A glutamate sat on one strand of the target's sheet, a negative charge on a surface otherwise rich in phenylalanines and prolines. The target was a DUF695 domain-containing protein from Oscillospiraceae, and the binder was a helical miniprotein of 86 residues. All the complexes described here were modeled, and the binding outcomes drawn from them are predictions, not measurements.

Target sequence: MRLPWRRENSEKAPDIPWFWTLTIDGRPAANFDWPDILQGLEGLRADPDSFLALERQNPACIQESGFLQCAVVLTGERAGWYAVECGYPGPEGPVLLERQVPSIQEVVPVFESVYRQRDAVLSGFADLSDAMGRNESTR

Starting binder: MSIEEEMIELFEEIVDEDLSFEEKFEAKQRFEELVMEADLETLKKAFKVVAKRLAEVSKTEEQRQQNNLAYEALIRAGPFIRRKEA

In silico complex, binder last:
Amino acid sequence: MRLPWRRENSEKAPDIPWFWTLTIDGRPAANFDWPDILQGLEGLRADPDSFLALERQNPACIQESGFLQCAVVLTGERAGWYAVECGYPGPEGPVLLERQVPSIQEVVPVFESVYRQRDAVLSGFADLSDAMGRNESTR
Amino acid sequence: MSIEEEMIELFEEIVDEDLSFEEKFEAKQRFEELVMEADLETLKKAFKVVAKRLAEVSKTEEQRQQNNLAYEALIRAGPFIRRKEA
């Protein structure tokens, strides 16, 4: 499964109102690029306030909107690992995927592929959408 | 005003058809900040209310598209709620 995010042809595309946001530890970053995202990923701590979120918004085409975020797993068998979460609009409603990996070096390629608008490989991600959307009201 | 009440009011802005995208996005960011600050009991109370509200205003595909920011706010909160439960 590929993320819905696409590269725009800047020479021929109309002005598109899409934009990226980067949030690190709850604080938005201004004027960032890939080195800033990489530095934020490498700075993640085993701390409930430590996380990084990369979000793309295109108000004119929601299929191009979504987010990718990462935090350190705090408890359990995989404490110290990294949880990478990806969310995007799906045909049956919003989708949330998660993968837990032992090293930030496995997280970096996912973020880089998304930020540089390449195809991202989502194999190994678990679908958490039902746990989020259905465990309270529909069951 | 409690954090629960503030979250609910911000969510009403996120789903308000009369607000601009920029206004809705700002409300979404503030809502997400409060998710980081609130304790688990507060989050559970607020989310029960706002999830029900979102379902009420998002019955057609057009409405779901109009309310994509609200869906994102709820989906992104799940991982943080699970971390607080840990």
């Amino acid at each position: 499964m590929r993320l819905p995010w696409r590269r725009e042809n800047s020479e021929k595309a109309p002005d598109i109102p899409w934009f990226w946001t980067l949030t690190i530890d709850g604080r938005p970053a201004a004027n960032f690029d890939w080195p800033d995202i990489l530095q934020g990923l490498e700075g993640l701590r085993a701390d409930p306030d430590s996380f990084l979120a990369l979000e793309r918004q295109n108000p004119a085409c929601i299929q191009e909107s979504g987010f990718l975020q990462c935090a350190v797993v705090l408890t359990g068998e995989r404490a110290g690992w990294y949880a990478v979460e990806c969310g995007y609009p799906g045909p049956e409603g919003p989708v949330l995927l998660e993968r837990q990996v032992p090293s930030i070096q496995e997280v970096v390629p996912v973020f880089e592929s998304v930020y540089r608008q390449r195809d991202a490989v989502l194999s190994g991600f678990a679908d958490l959408s039902d746990a989020m959307g259905r465990n309270e009201s529909t069951r | 005003m409690s954090i629960e009440e503030e979250m609910i009011e911000l969510f009403e802005e996120i789903v308000d058809e009369d607000l601009s995208f920029e206004e809705k996005f700002e409300a979404k960011q503030r809502f997400e900040e409060l998710v980081m600050e609130a304790d688990l009991e507060t989050l559970k109370k607020a989310f029960k209310v706002v999830a029900k509200r979102l379902a009420e205003v998002s019955k057609t595909e057009e409405q779901r598209q109009q309310n994509n920011l609200a869906y994102e706010a709820l989906i992104r909160a799940g991982p943080f709620i699970r971390r607080k439960e840990a």

The binder faced the site mainly with helices 2 and 4. The target's glutamate, Glu55, lay near the binder's Lys28 and Arg76, but also near its acidic Glu32 and Glu72. Each mutant was compared with the baseline, the best design up to that point.

## Mutant 1: position 21

With leucine in place of Phe21 on binder helix 2, predicted binding was much weaker. The phenylalanine had rested against the target's Phe19, Gln57 and Pro59, whereas the mutant could not be placed reliably. Leucine is also hydrophobic, but probably could not replace the broad ring.

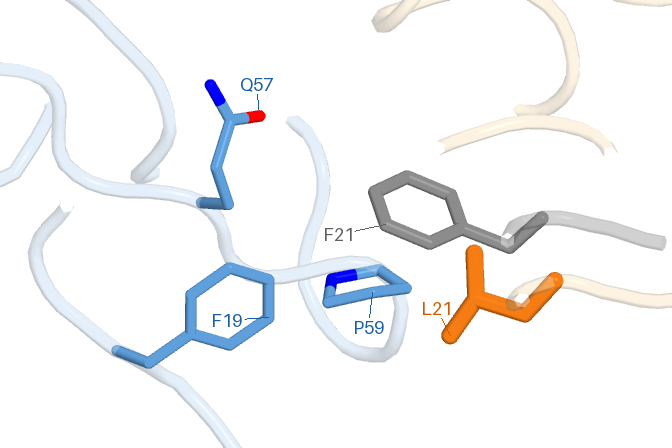
Leucine in place of Phe21 near the target's Phe19, Gln57 and Pro59, with the old side chain gray, the new one orange and target residues blue. Throughout, dashed lines are the polar contacts of just the one model drawn; the text counts only contacts that most of the models share.

## Mutant 2: position 86

Lysine in place of Ala86, at the binder's tail, left predicted binding about the same. Alanine had only grazed the target's Thr75, and lysine found no lasting partner, as might be expected at an exposed chain end. The baseline was kept.

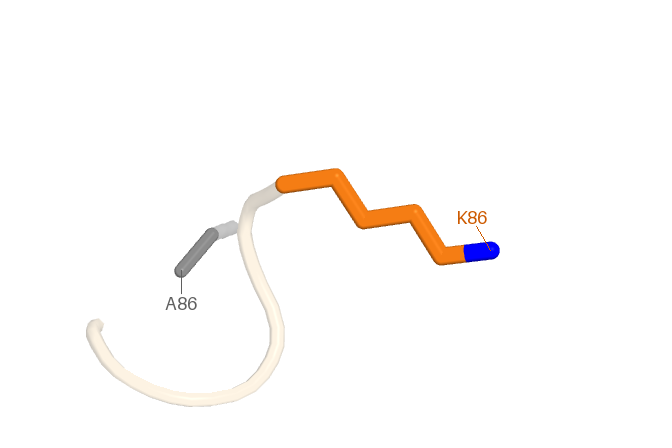
Lysine in place of Ala86, with the old binder laid onto the new pose and no target residue near enough to draw.

## Mutant 3: position 75

Tyrosine in place of Ile75 on binder helix 4 was expected to enhance affinity greatly. Isoleucine had touched the target's Phe67 and Pro94. Tyrosine kept these, reached Val95, Leu96 and Met132, and hydrogen-bonded to the backbone of Pro94. The larger side chain apparently filled a hydrophobic patch that isoleucine had only partly covered. This mutant became the baseline.

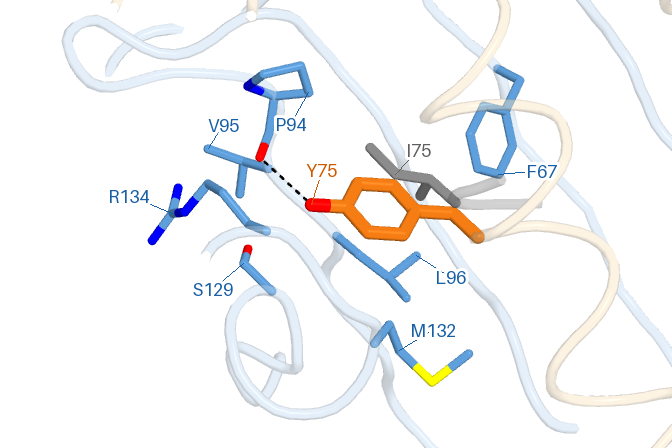
Tyrosine in place of Ile75 among the target's Phe67, Pro94, Val95, Leu96 and Met132.

## Mutant 4: positions 21, 61 and 80

A mutant with tyrosine in place of Phe21, aspartate in place of Glu61 and proline in place of Phe80 ranked far worse, with no dependable pose. Binder Glu61, on helix 4, had been marginal, but Phe21 had met the target's Phe19, and Phe80, farther along helix 4, its Phe51. Proline removed a ring and may have distorted the helix, though no edit could be blamed individually.

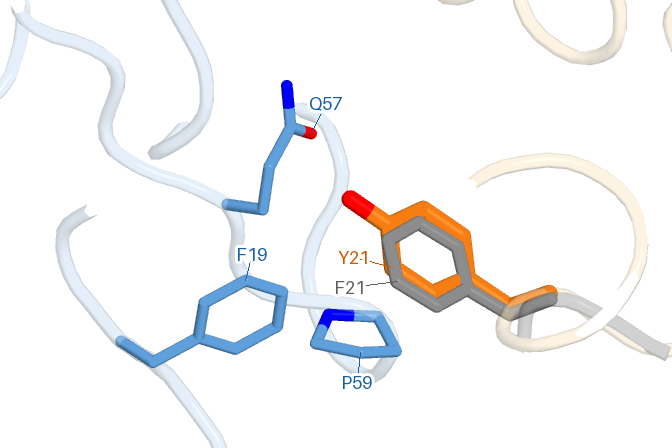
Tyrosine in place of Phe21, laid onto the earlier pose beside the target's Phe19, Gln57 and Pro59.

## Mutant 5: position 72

Isoleucine in place of Glu72 on binder helix 4 was expected to reduce affinity. Despite lying near the like charge of the target's Glu55, the glutamate had hydrogen-bonded to Gln57 and touched Phe67. Isoleucine leaned on Glu55 and Gly66 but could form no side-chain hydrogen bond. Losing the polar link seemingly outweighed any relief from repulsion.

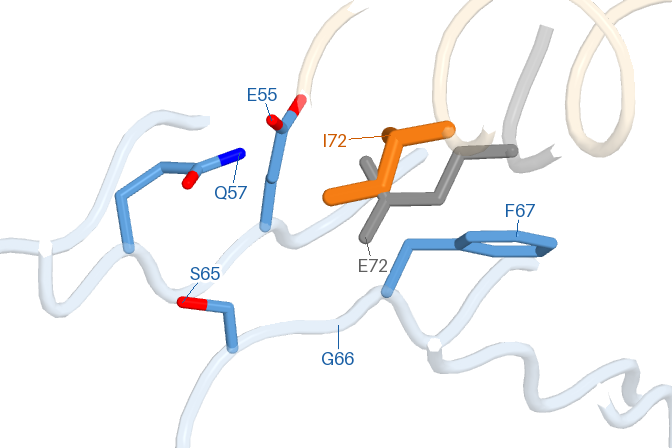
Isoleucine in place of Glu72 near the target's Glu55, Gln57, Gly66 and Phe67.

## Mutant 6: position 68

Predicted binding was weaker with glutamine in place of Asn68 on binder helix 4. The longer amide kept contact with the target's Ile62 and added Pro89, while binder Arg64 lost a hydrogen bond to the backbone of the target's Glu92. These small changes did not clearly explain the result.

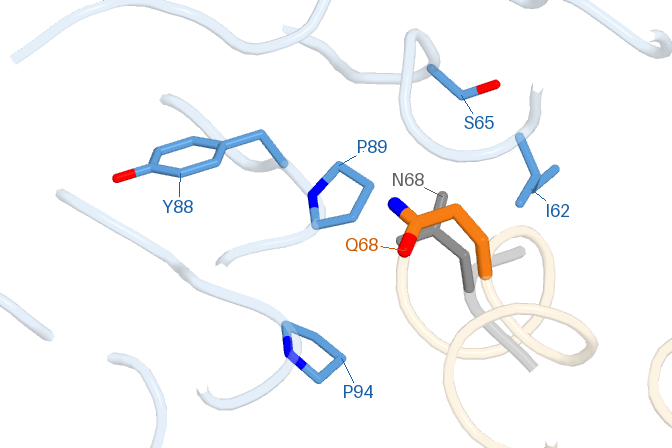
Glutamine in place of Asn68 near the target's Ile62 and Pro89.

## Mutant 7: position 75

With phenylalanine in place of Tyr75, the binder ranked about level with the baseline. The ring covered the same hydrophobic patch and gave up only the hydrogen bond to the target's Pro94 backbone. This suggested that the earlier gain came from the ring more than the hydroxyl. Tyrosine was retained.

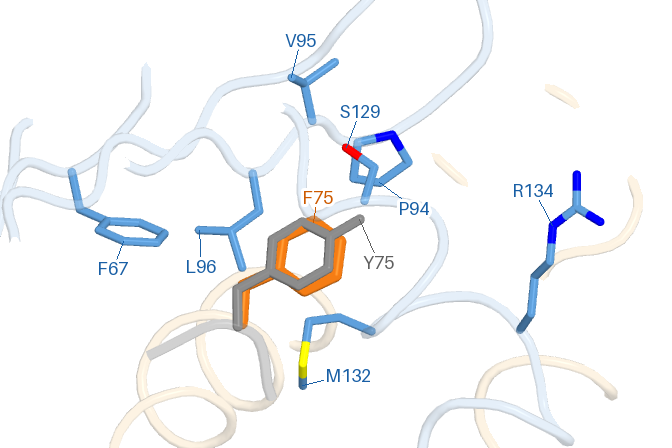
Phenylalanine in place of Tyr75 among the target's Phe67, Pro94, Val95, Leu96 and Met132.

## Mutant 8: position 71

Lysine in place of Tyr71 on binder helix 4 was expected to make a much weaker binder. Tyrosine had lain against the target's Pro94 and Arg134, and the mutant had no convincing placement. Aromatic faces suit proline, whereas lysine offered no flat surface and may have been repelled by the arginine.

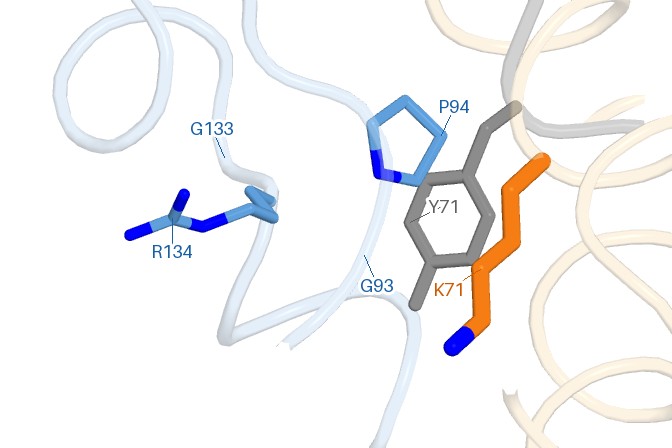
Lysine in place of Tyr71 near the target's Pro94 and Arg134.

## Mutant 9: positions 21, 29 and 55

Leucine in place of Phe21, glutamate in place of Gln29 and glycine in place of Ala55 together ranked far worse, leaving the pose uncertain. Neither binder Gln29, on helix 2, nor Ala55, on helix 3, had held a steady target contact. Losing the ring beside the target's Phe19 was a plausible cause, since the same leucine edit had fared as poorly alone.

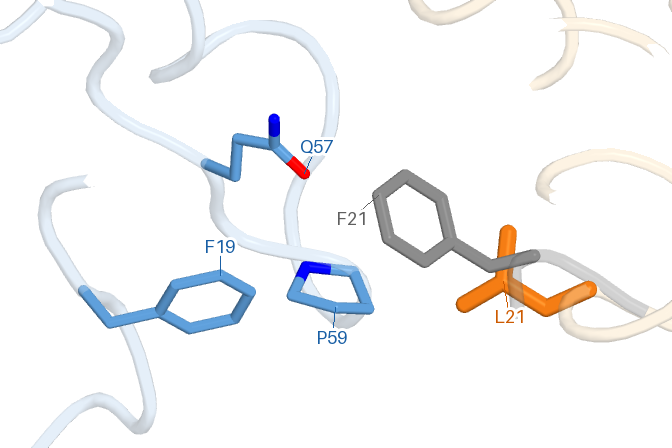
Leucine in place of Phe21 near the target's Phe19, Gln57 and Pro59.

## Mutant 10: positions 25, 32 and 75

Predicted binding was far weaker with isoleucine in place of Phe25, serine in place of Glu32 and phenylalanine in place of Tyr75. No reliable complex emerged. On binder helix 2, Phe25 had covered the target's Phe19, Thr21 and Gln57, and Glu32 had sat near Glu55. The edit at 75 had been neutral alone and serine removed a like charge, so suspicion fell on the lost ring at 25.

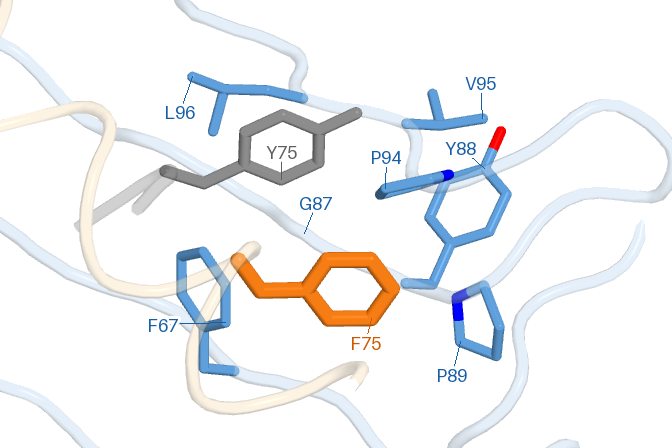
Phenylalanine in place of Tyr75 near the target's Phe67, Pro94, Val95 and Leu96.

## Mutant 11: positions 36, 64 and 71

Glutamine in place of Met36, proline in place of Arg64 and phenylalanine in place of Tyr71 were together expected to reduce affinity sharply. The mutant's placement was unresolved. Binder Met36, on helix 2, had touched the target's Asp49 and Phe51; Arg64, on helix 4, had bonded to the Glu92 backbone; and Tyr71 had met Pro94 and Arg134. Reduced hydrophobic contact, a strained helix or the missing hydroxyl could each have contributed.

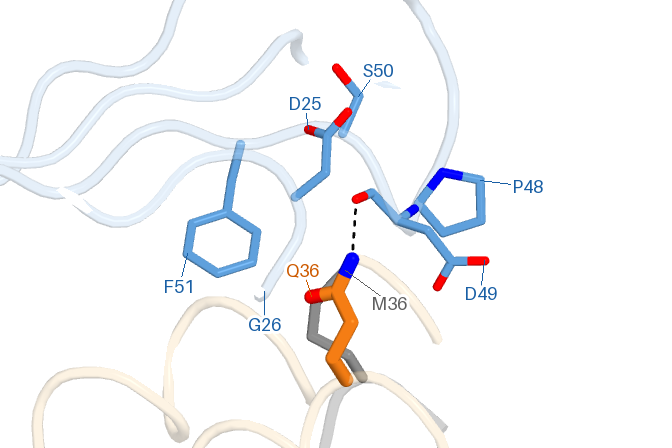
Glutamine in place of Met36 near the target's Asp49 and Phe51.

## Mutant 12: position 25

Valine in place of Phe25 ranked far worse, and no trustworthy pose was found. Valine probably could not span the target's Phe19, Thr21 and Gln57 as the ring had, and its branching near the backbone suits helices poorly. This single edit supported the suspicion raised by isoleucine at the same position.

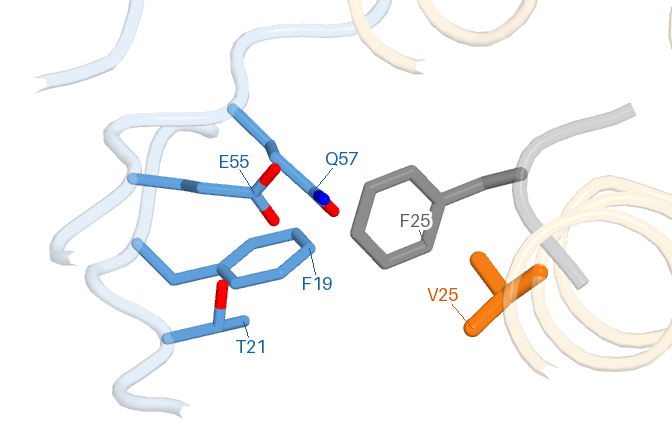
Valine in place of Phe25 near the target's Phe19, Thr21 and Gln57.

## Mutant 13: positions 50, 72 and 79

With serine in place of Val50, glutamine in place of Glu72 and leucine in place of Pro79, the mutant was expected to be a much stronger binder. Binder position 50, on helix 3, made no steady target contact before or after. Glutamine shed the charge beside the target's Glu55 but, unlike isoleucine, kept the hydrogen bond to Gln57 and added one to the Arg56 backbone.

Leucine exchanged proline's contact with the target's Glu85 for Phe51 and Gln69, and may have steadied binder helix 4. The pose also shifted, bringing binder Arg64 and Tyr71 against the target's Pro89. The credit could not be divided, and all three edits entered the baseline.

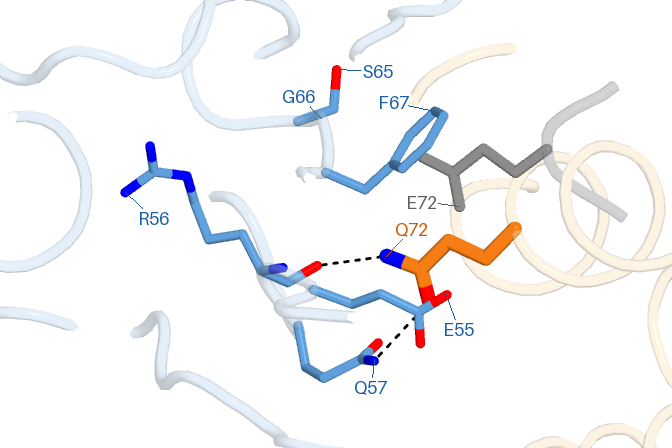
Glutamine in place of Glu72 near the target's Glu55, Arg56 and Gln57.

## Mutant 14: positions 68, 71 and 76

Leucine in place of Asn68, phenylalanine in place of Tyr71 and phenylalanine in place of Arg76, all on binder helix 4, ranked far worse. The ring at 71 still met the target's Pro89 and Pro94. Leucine, however, lost asparagine's hydrogen bond to the Arg56 backbone, and the ring at 76 kept contact with Phe51 but forfeited the salt bridge to Glu55. Hydrophobic contact apparently could not replace these polar links, though their separate effects were unknown.

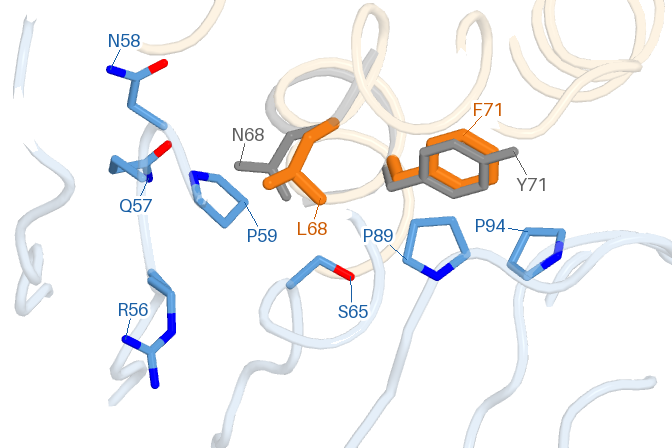
Leucine in place of Asn68 and phenylalanine in place of Tyr71 near the target's Arg56, Pro59, Pro89 and Pro94.

## Mutant 15: position 80

Methionine in place of Phe80 on binder helix 4 was expected to enhance affinity. Both side chains touched the target's Phe51, but now binder Arg76 also reached the target's Thr23, and binder Ala86 the target's Leu74. Flexible methionine may have let the helix settle closer, although its own contacts offered no explanation. The edit was carried forward.

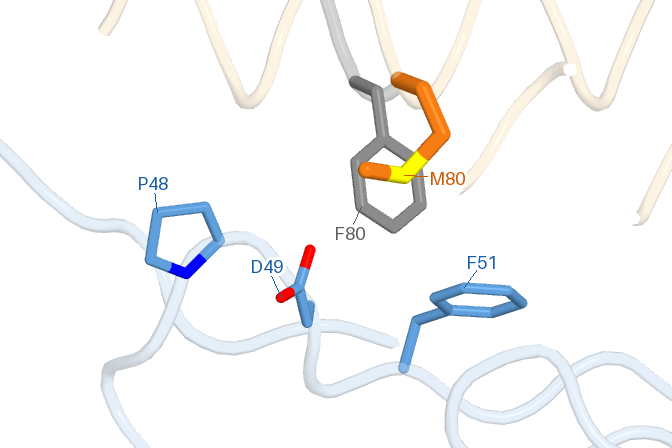
Methionine in place of Phe80 near the target's Pro48, Asp49 and Phe51.

## Mutant 16: positions 25, 74 and 79

Alanine in place of Phe25, proline in place of Leu74 and tryptophan in place of Leu79 made predicted binding much weaker. Tryptophan extended its position's reach to the target's Cys70, Ala71 and Glu85. Yet alanine lost the target's Thr21 and Gln57, while proline scarcely reached Met132, which leucine had contacted, and probably disturbed binder helix 4. Tryptophan's own effect could not be separated from these losses.

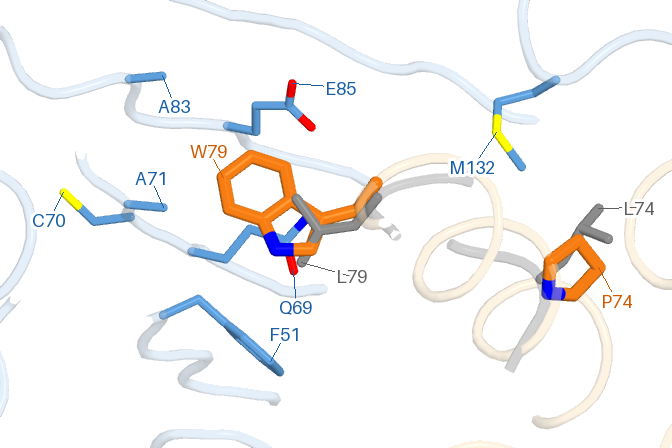
Tryptophan in place of Leu79 and proline in place of Leu74 near the target's Phe51, Gln69, Glu85 and Met132.

## What the target favored

The best design was mutant 15, carrying Ser50, Gln72, Tyr75, Leu79 and Met80. It ranked far better than the start, and its interface was predicted with confidence.

Final binder: MSIEEEMIELFEEIVDEDLSFEEKFEAKQRFEELVMEADLETLKKAFKVSAKRLAEVSKTEEQRQQNNLAYQALYRAGLMIRRKEA

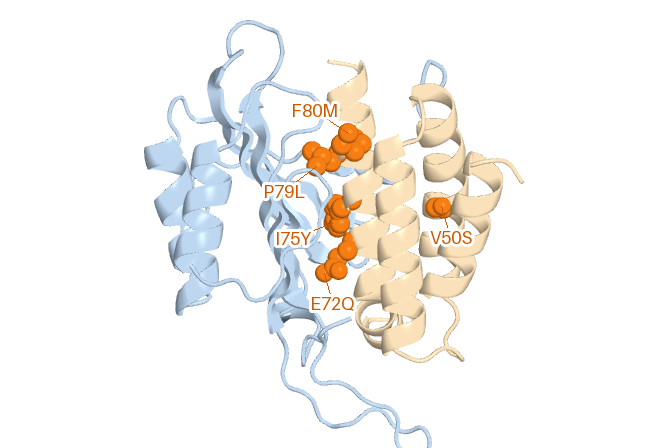
The final complex, with the target pale blue, the binder pale orange and side chains that differ from the start as orange spheres.

The predictions favored aromatic rings at four binder positions: phenylalanines at 21 and 25 over the target's Phe19, Thr21 and Gln57, tyrosine at 71 against Pro89 and Pro94, and tyrosine or phenylalanine at 75 between Phe67, Leu96 and Met132. Beside the target's Phe51, they favored methionine at binder position 80, accompanied by Met36 and Leu79.

Around the target's Glu55, the preferred design was polar. Binder Lys28 and Arg76 supplied salt bridges, while the amides of Asn68 and Gln72 supplied hydrogen bonds to the neighboring strand residues. The predictions argued against smaller aliphatic side chains at 21 or 25, lysine at 71, isoleucine at 72 and a longer amide at 68. New prolines in helix 4 also appeared best avoided, although they were only tried alongside other edits.